# A minibinder at the surface of an Acinetobacter hydrolase-fold protein

Our target is an alpha/beta hydrolase-fold protein from Acinetobacter baumannii.

Target sequence: SIVRGIANSKIGFGDLILLLRYFFKLKVSTHPNSQQQSLYGHSFGGLFVLYHFFQKPTAFQRYFAASPSLWFDQGMLFRELEQWQSQKQTVFPMLMTTVGTHEQGGPHTQFNQRINKDDFFKVLENKRSDQFTYWHFNNPAEQHITNLYASLPKALMFASCQNLESCKSLFDEPSQKTAK

Starting binder: MTAKELVDYMARAFAREARELLEEYPDDPEVVLEVIEEQLELLFLRSFVEDNPDLFDKFFADDDDD

Predicted starting complex, target first:
């Protein structure tokens, strides 16, 4: 595989950073005790994660999207969110999203100027309930690429927490959040 | 839309927009680098989906409907 090939070659620090970016764009993991499946993605991988969460939410039990590409295709994910938001109440898997506070929009500024990322995440926060557990974190000072790395500790904890109660113990703020 | 259809769509749509951005900002190194980086991200995502054709069928619940 590409991982084995890189491990067998001389790799500079810059090459290692590129390798980590490639391998953490989209990942699936299985919790060893609960057998729950987690889907993680960054950037376009994050868009991929959210699309499947909105369309087929029972495919995985935990969804993590870091820096999702909300600008893509004139706000495609905003349209998917609107359709998902209008559905009748149902039980959803756990979702976590992150964005770096210093992220500019994607590669084209016109579409980034037409979207409001805070509006997207605020809609998800407003849908929190006993049937939908959702966390969003703004990672201080992180930019689009660096937010991939800054999100990995939370992504690992999110995939590894034993059950809903344990996950809430890790991520809920004592003074702010128990979505009902 | 299937996982493969989604990544194929993303690649086509981004190629179109990348071409427009590079024509509009041909000498802006931040735009050029960002387009290159996004193309690399799409290449990995597409490869992952293509190399694992049964993964998303297996992880979609058997009772899932479109």
């Amino acid at each position: 595989s590409i991982v084995r090939g890189i491990a067998n070659s001389k790799i500079g620090f810059g090459d290692l950073i590129l390798l980590l970016r490639y391998f953490f764009k989209l990942k699936v993991s299985t919790h060893p005790n609960s057998q729950q499946q987690s889907l993680y993605g960054h950037s376009f991988g994050g868009l991929f994660v959210l699309y499947h969460f909105f369309q087929k939410p029972t495919a995985f039990q935990r969804y993590f999207a870091a820096s999702p590409s909300l600008w893509f295709d004139q706000g495609m994910l905003f349209r998917e969110l609107e359709q998902w938001q209008s559905q009748k109440q149902t039980v959803f898997p756990m979702l976590m999203t992150t964005v770096g506070t210093h992220e500019q929009g994607g590669p084209h500024t016109q579409f980034n100027q037409r979207i409001n990322k805070d509006d997207f995440f605020k809609v998800l926060e407003n849908k929190r309930s006993d049937q939908f557990t959702y966390w969003h974190f703004n990672n201080p000072a992180e930019q689009h690429i660096t937010n991939l790395y800054a999100s990995l500790p939370k992504a690992l904890m999110f995939a590894s927490c034993q059950n809903l109660e344990s996950c809430k113990s890790l991520f809920d703020e004592p003074s702010q959040k128990t979505a009902k | 839309m299937t996982a493969k259809e989604l990544v194929d769509y993303m690649a086509r749509a981004f190629a179109r927009e990348a071409r427009e951005l590079l024509e509009e900002y041909p000498d802006d190194p931040e735009v050029v680098l960002e387009v290159i980086e996004e193309q690399l991200e799409l290449l990995f995502l597409r490869s992952f989906v293509e190399d694992n054709p049964d993964l998303f069928d297996k992880f979609f619940a058997d009772d899932d409907d479109d």

Every structure and outcome here is a computer prediction, with nothing measured at the bench.

## Aromatic contacts across the binder

We begin with F44D and F56Y. The binder's Phe44, on helix 2, lies against the target's Tyr22, Phe23 and Lys25, while its Phe56, on helix 3, meets target Phe48 and Phe60. The predicted effect is a looser hold than that of the parent, our best design so far. No reliable pose emerges. Both changes add polarity to hydrophobic contacts, and either could be responsible.

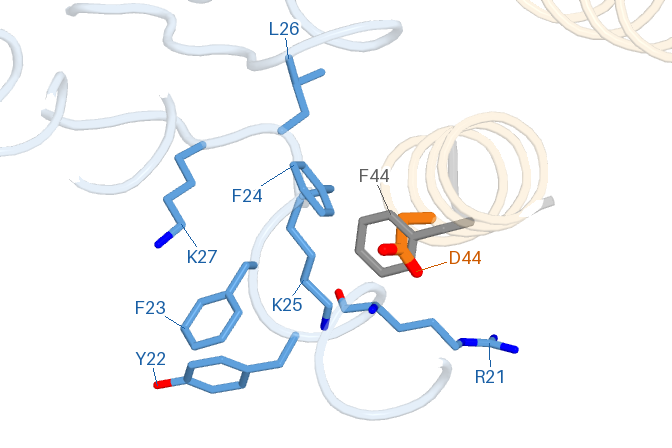
F44D near target Tyr22, Phe23 and Lys25, with the old side chain gray, the new one orange and target residues blue. In every panel, a dashed line is a polar contact in that particular model; the text goes by what most predictions agree on, which may be fewer bonds.

Now take L6F, on helix 1, where the binder's leucine touches target Phe48 and Tyr51. This mutant is predicted to bind far more tightly, and it becomes the parent. The phenylalanine keeps both partners and reaches target Met76 too. A broad ring probably fills this aromatic and sulfur-containing patch better than leucine can.

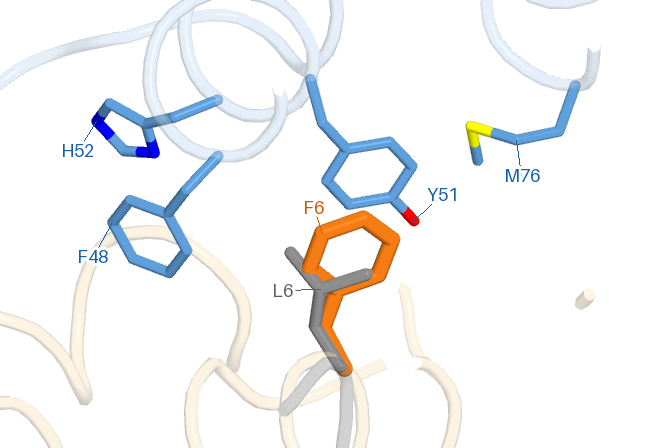
L6F among target Phe48, Tyr51, His52 and Met76.

F6I replaces that ring, which spans target Phe48, Tyr51 and Met76. Carrying it, the binder is expected to attach less firmly. Isoleucine trades Met76 for target His52, and binder Tyr9 loses its packing against target Phe72 and Asp73. Hydrophobicity alone seems insufficient, so we keep Phe6.

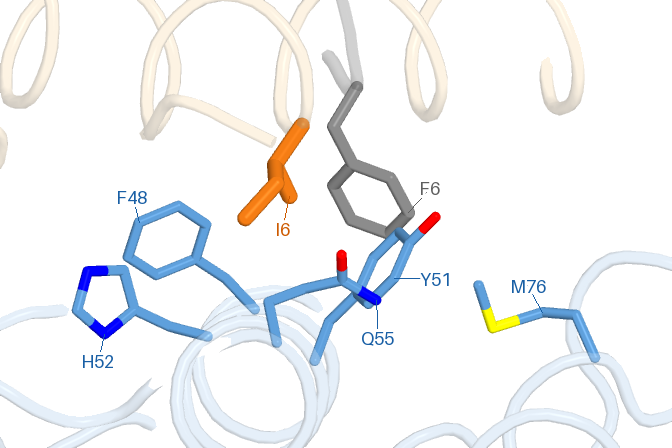
F6I beside target Phe48, Tyr51, His52 and Met76.

Next, F6Y adds a hydroxyl to the same ring, and L21I alters a binder leucine resting on target Pro107. The modelled hold is far looser, with no dependable pose. The hydroxyl may be awkward to bury, or the beta-branched isoleucine may strain helix 1.

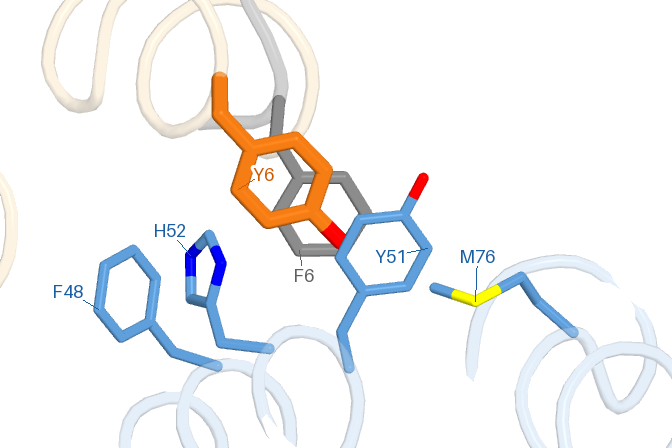
F6Y with target Phe48, Tyr51, His52 and Met76.

Consider M10I with L45P. Binder Met10 nestles against target Phe44, Leu47 and Phe72, and binder Leu45 against target Phe44 and Phe48. Predicted binding falls far below the parent's, and the binder cannot be placed with confidence. Proline could disrupt helix 2, though isoleucine also lacks methionine's flexible reach.

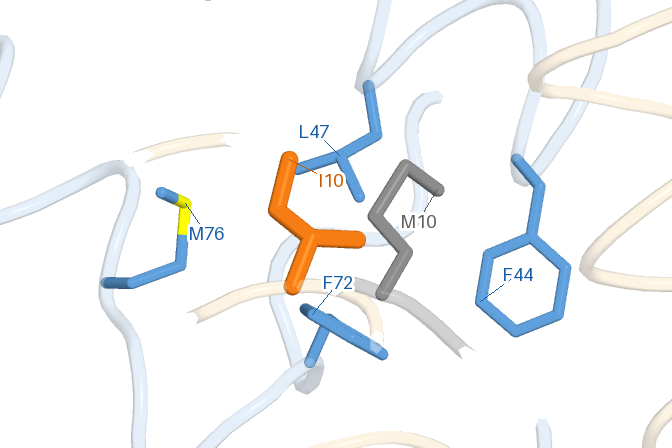
M10I laid onto the parent's pose, near target Phe44, Leu47 and Phe72.

F6L removes the ring from target Phe48, Tyr51 and Met76, while L33E changes a helix 2 residue with no lasting target contact. With these, the binder should attach less firmly, according to the prediction. Leu6 falls short of Met76, and Glu33 stays clear of the target. This fits the earlier preference for phenylalanine, although Glu33 may contribute.

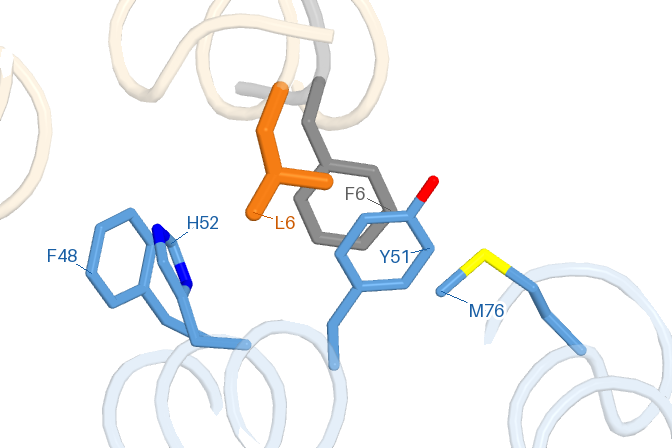
F6L facing target Phe48, Tyr51 and Met76.

## Along helix 2

We turn to E37M and L45F. Binder Glu37 has no steady partner in this parent, whereas Leu45 sits on target Phe44 and Phe48. The computed effect is a much looser hold, and no convincing pose appears. A ring may be too bulky between those phenylalanines, but we cannot separate that from losing the glutamate.

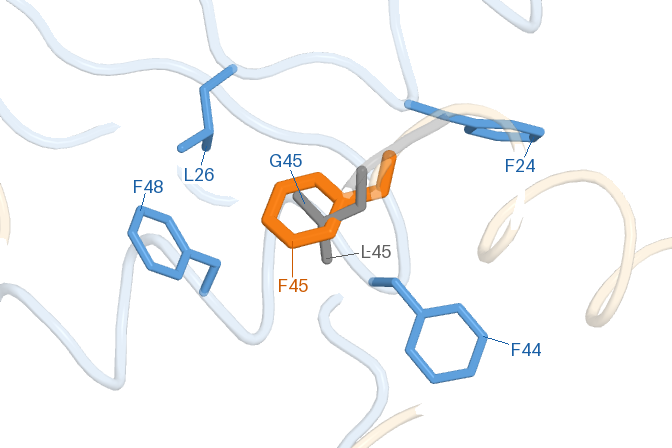
L45F near target Leu26, Phe44 and Phe48.

E37R reverses that unpartnered glutamate's charge, and V49E changes a binder valine that touches target Phe48. The mutant is predicted to be far weaker than the parent, again with an uncertain pose. Pressing a carboxylate against a hydrophobic ring is plausibly costly. The arginine might also repel target Arg21, which paired with Glu37 in the starting design.

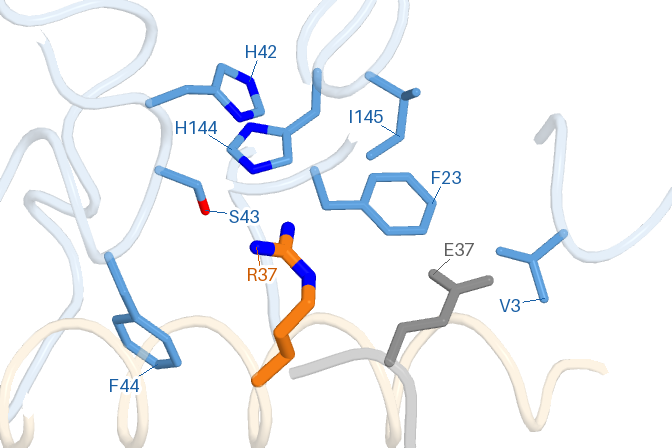
E37R laid onto the parent's pose, with target Phe23, His42, Ser43 and Phe44.

Now we pair E34T, at a binder glutamate touching target Pro107, with E37F, at the glutamate lacking a stable contact. The binder is expected to attach less firmly. Thr34 still meets Pro107 and Phe37 finds no steady partner, so the contacts leave this loss unexplained.

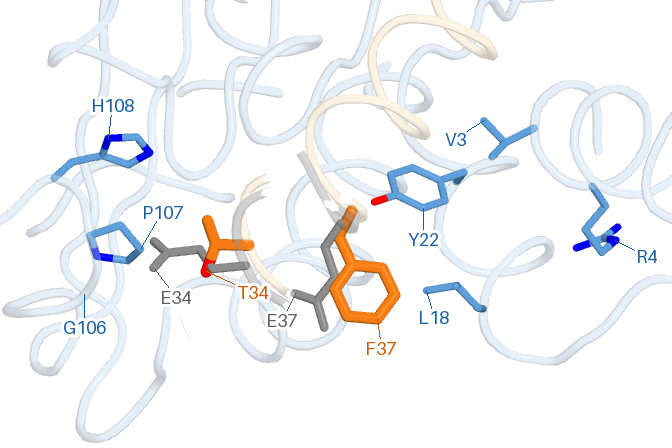
E34T and E37F with target Leu18, Tyr22, Pro107 and His108.

## Helix 3 and the tail

Here the changes are F59Y and D64Q. Binder Phe59 lies on target His52, Ala59 and Phe60, while Asp64, in the tail, has no regular contact. The predicted hold is tighter, and both changes enter the parent. Tyr59 keeps Ala59 and hydrogen-bonds to target Gln37, while Gln64 remains free. The new bond may help, but so might reducing the tail's negative charge.

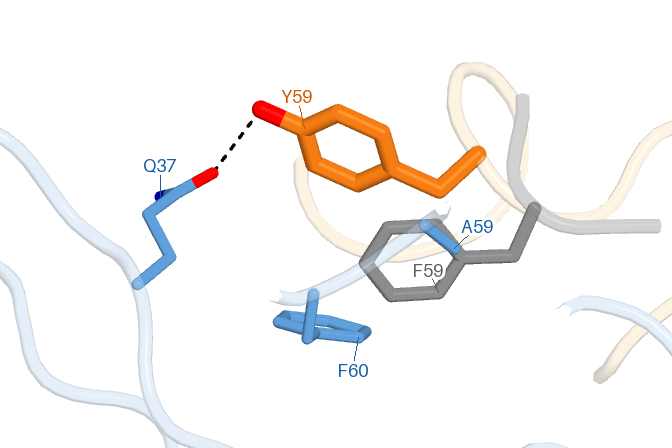
F59Y with target Gln37, Ala59 and Phe60, the old binder laid onto the new pose.

Y59F then removes the hydroxyl bonded to target Gln37, and F60N replaces a binder ring touching target His52, Lys56, Ala59 and Phe60. This mutant is predicted to bind more tightly than its parent, and we carry both changes forward. Asn60 has no steady contact, but Phe59 now covers His52, Lys56 and Ala59, and binder Lys58 also reaches Ala59. Perhaps a single ring settles here more comfortably than adjacent ones. The Gln37 bond appears dispensable.

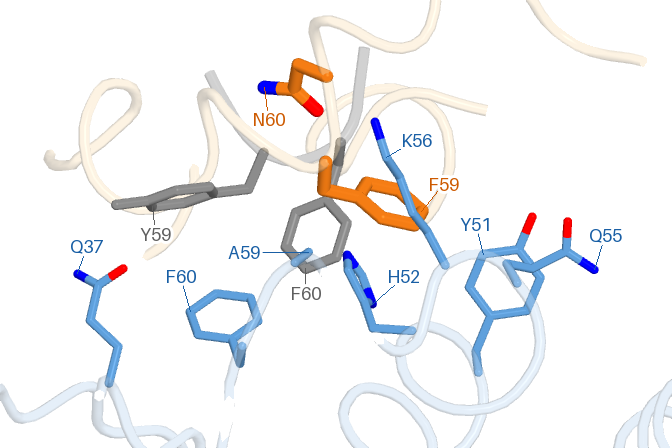
Y59F and F60N near target Gln37, His52, Lys56, Ala59 and Phe60.

## Helix 2 beside the target's Tyr22 and Ser43

Let us take F44D alone, at a binder ring that now rests on target Tyr22. Carrying it, the binder is expected to attach far less firmly. The aspartate only grazes target Lys25. Binder Leu40 also leaves Tyr22, and binder Glu41 loses its salt bridge to target Arg21. The ring probably steadies this whole stretch, so the parent keeps it.

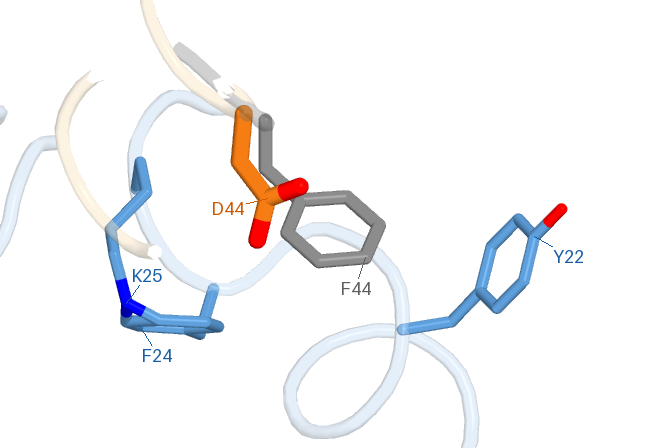
F44D beside target Tyr22, Phe24 and Lys25.

Next come E38R and L42I. Both original binder residues touch target Phe44, and Glu38 also meets target Trp71 and hydrogen-bonds to His108. The modelled hold is neither tighter nor looser, and the parent stays. Both replacements keep Phe44, and Arg38 bonds to target Ser43 instead. Binder Glu17 loses His108, while Glu41 gains a bond to the backbone of target Phe44. Gains and losses may simply cancel.

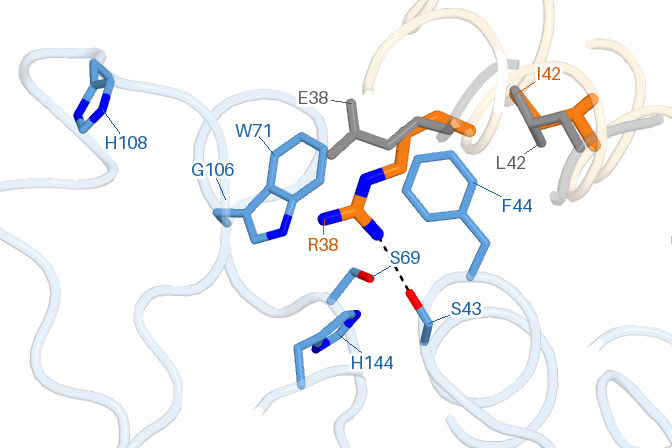
E38R and L42I with target Ser43, Phe44, Trp71 and His108.

## Helix 1 and its neighbors

We now combine F6L, at the ring on target Phe48, Tyr51 and Met76, with E37S, at a glutamate that brushes target Arg21 and Tyr22. Predicted binding is far weaker than the parent's. Ser37 has no steady partner, and both Leu6 and binder Tyr9 lose Met76. The smaller leucine is a likely contributor, though serine may add to the cost.

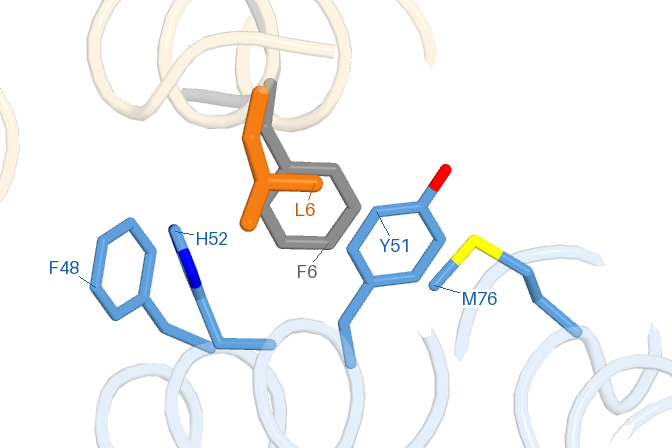
F6L against target Phe48, Tyr51, His52 and Met76.

Y25F changes a binder loop residue that only skims target Gln110. The mutant is expected to attach about as firmly, so we stay with the parent. Phenylalanine skims Gln110 too, and binder Leu21 picks up target Phe111. The hydroxyl seems to matter little at this edge.

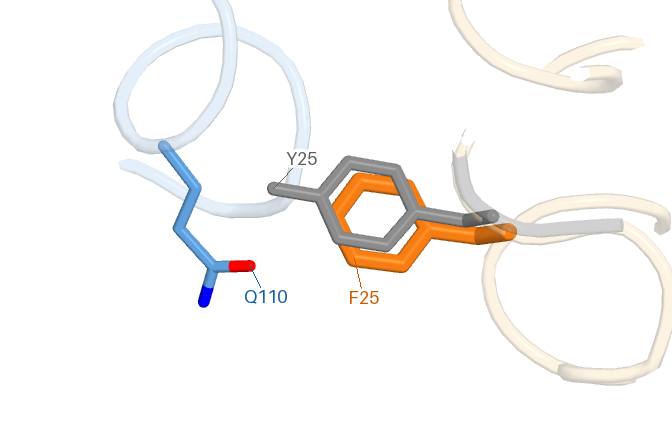
Y25F next to target Gln110.

Consider A13L with A61N. Binder Ala13 sits against target Phe72 and Asp73, and binder Ala61 lightly touches target Lys56. The computed hold is much looser. Leu13 keeps the same partners and Asn61 has none, but binder Tyr9 loses packing on target Asp73 and Met76. Leucine may wedge the surfaces apart, although this pair cannot establish that.

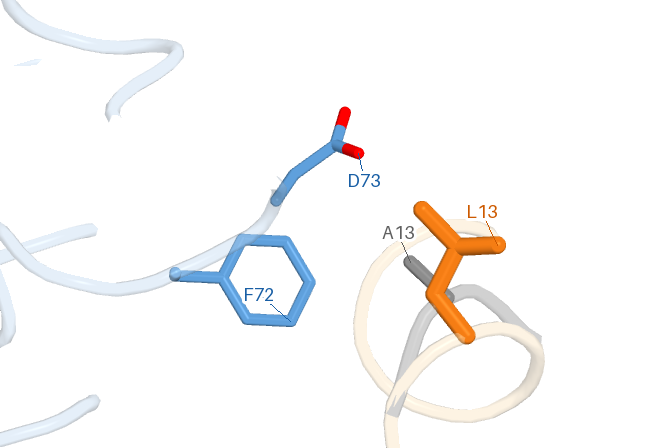
A13L against target Phe72 and Asp73.

Now F6Y, at the ring spanning target Phe48, Tyr51 and Met76, accompanies E34A, at the glutamate on target Pro107. The prediction puts binding far below the parent's. The pose shifts: Tyr6 keeps Tyr51 and Met76 but loses Phe48, while Ala34 touches Pro107 and target Phe111. The hydroxyl may displace the ring, though tyrosine never appears here without another change.

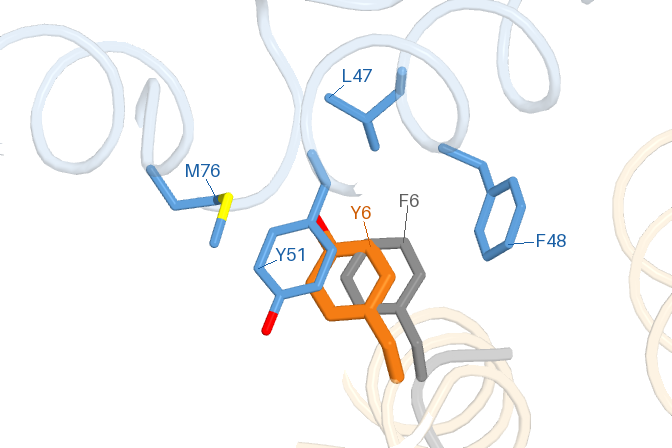
F6Y among target Leu47, Phe48, Tyr51 and Met76.

Take Y9N with E17I. Binder Tyr9 lies on target Phe72, Asp73 and Met76 and hydrogen-bonds to Asp73. Binder Glu17 touches target Trp71 and bonds to His108. Carrying both changes, the binder is expected to attach far less firmly, and no trustworthy pose results. Asparagine lacks the ring's reach and isoleucine's side chain cannot hydrogen-bond, so either might explain the loss.

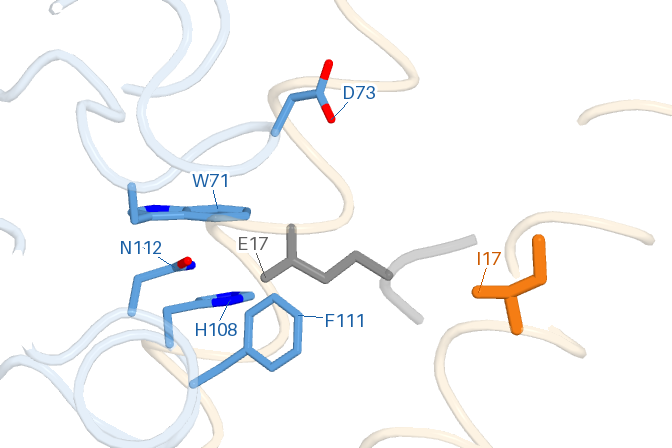
E17I laid onto the parent's pose, near target Trp71, Asp73 and His108.

## What the interface asks for

The best design overall carries L6F, F60N and D64Q, with position 59 back to phenylalanine. It is predicted to bind far more tightly than the starting design, with a confidently modelled interface.

Final binder: MTAKEFVDYMARAFAREARELLEEYPDDPEVVLEVIEEQLELLFLRSFVEDNPDLFDKFNADDQDD

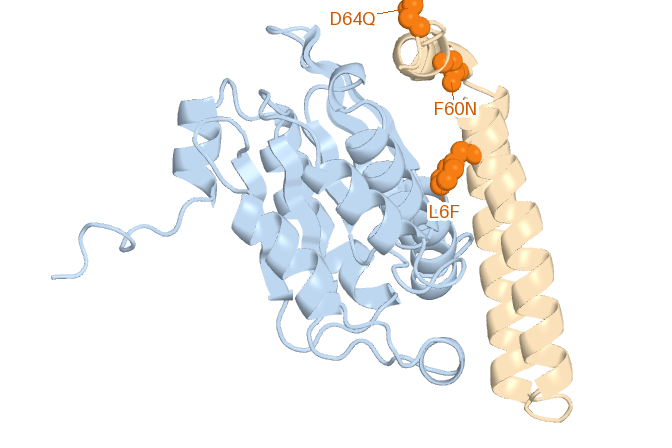
The final complex, with the target pale blue, the binder pale orange and side chains differing from the start as orange spheres.

The predictions favor hydrophobic cover over the target's Phe44 and Phe48, supplied by binder residues including Met10, Leu45, Val49 and Phe56. The clearest preferences, supported by single changes, are for phenylalanine at binder position 6, spanning target Phe48, Tyr51 and Met76, and for phenylalanine over aspartate at binder position 44, against target Tyr22.

Around that core, the favored design pairs binder Tyr9 with target Asp73, binder Glu17 and Glu38 with target His108, and binder Glu41 with target Arg21 and Lys25, though the His108 bonds appear exchangeable. On helix 3, it uses Phe59 against target His52, Lys56 and Ala59, followed by a polar residue at 60.

The predictions discourage aliphatic residues at binder position 6 and a negative charge at 44. More tentatively, because these changes come in pairs, they argue against tyrosine at 6, extra bulk at 13, proline or a ring at 45, a charge at 49, and replacing Tyr9, Met10, Glu17 or Glu37.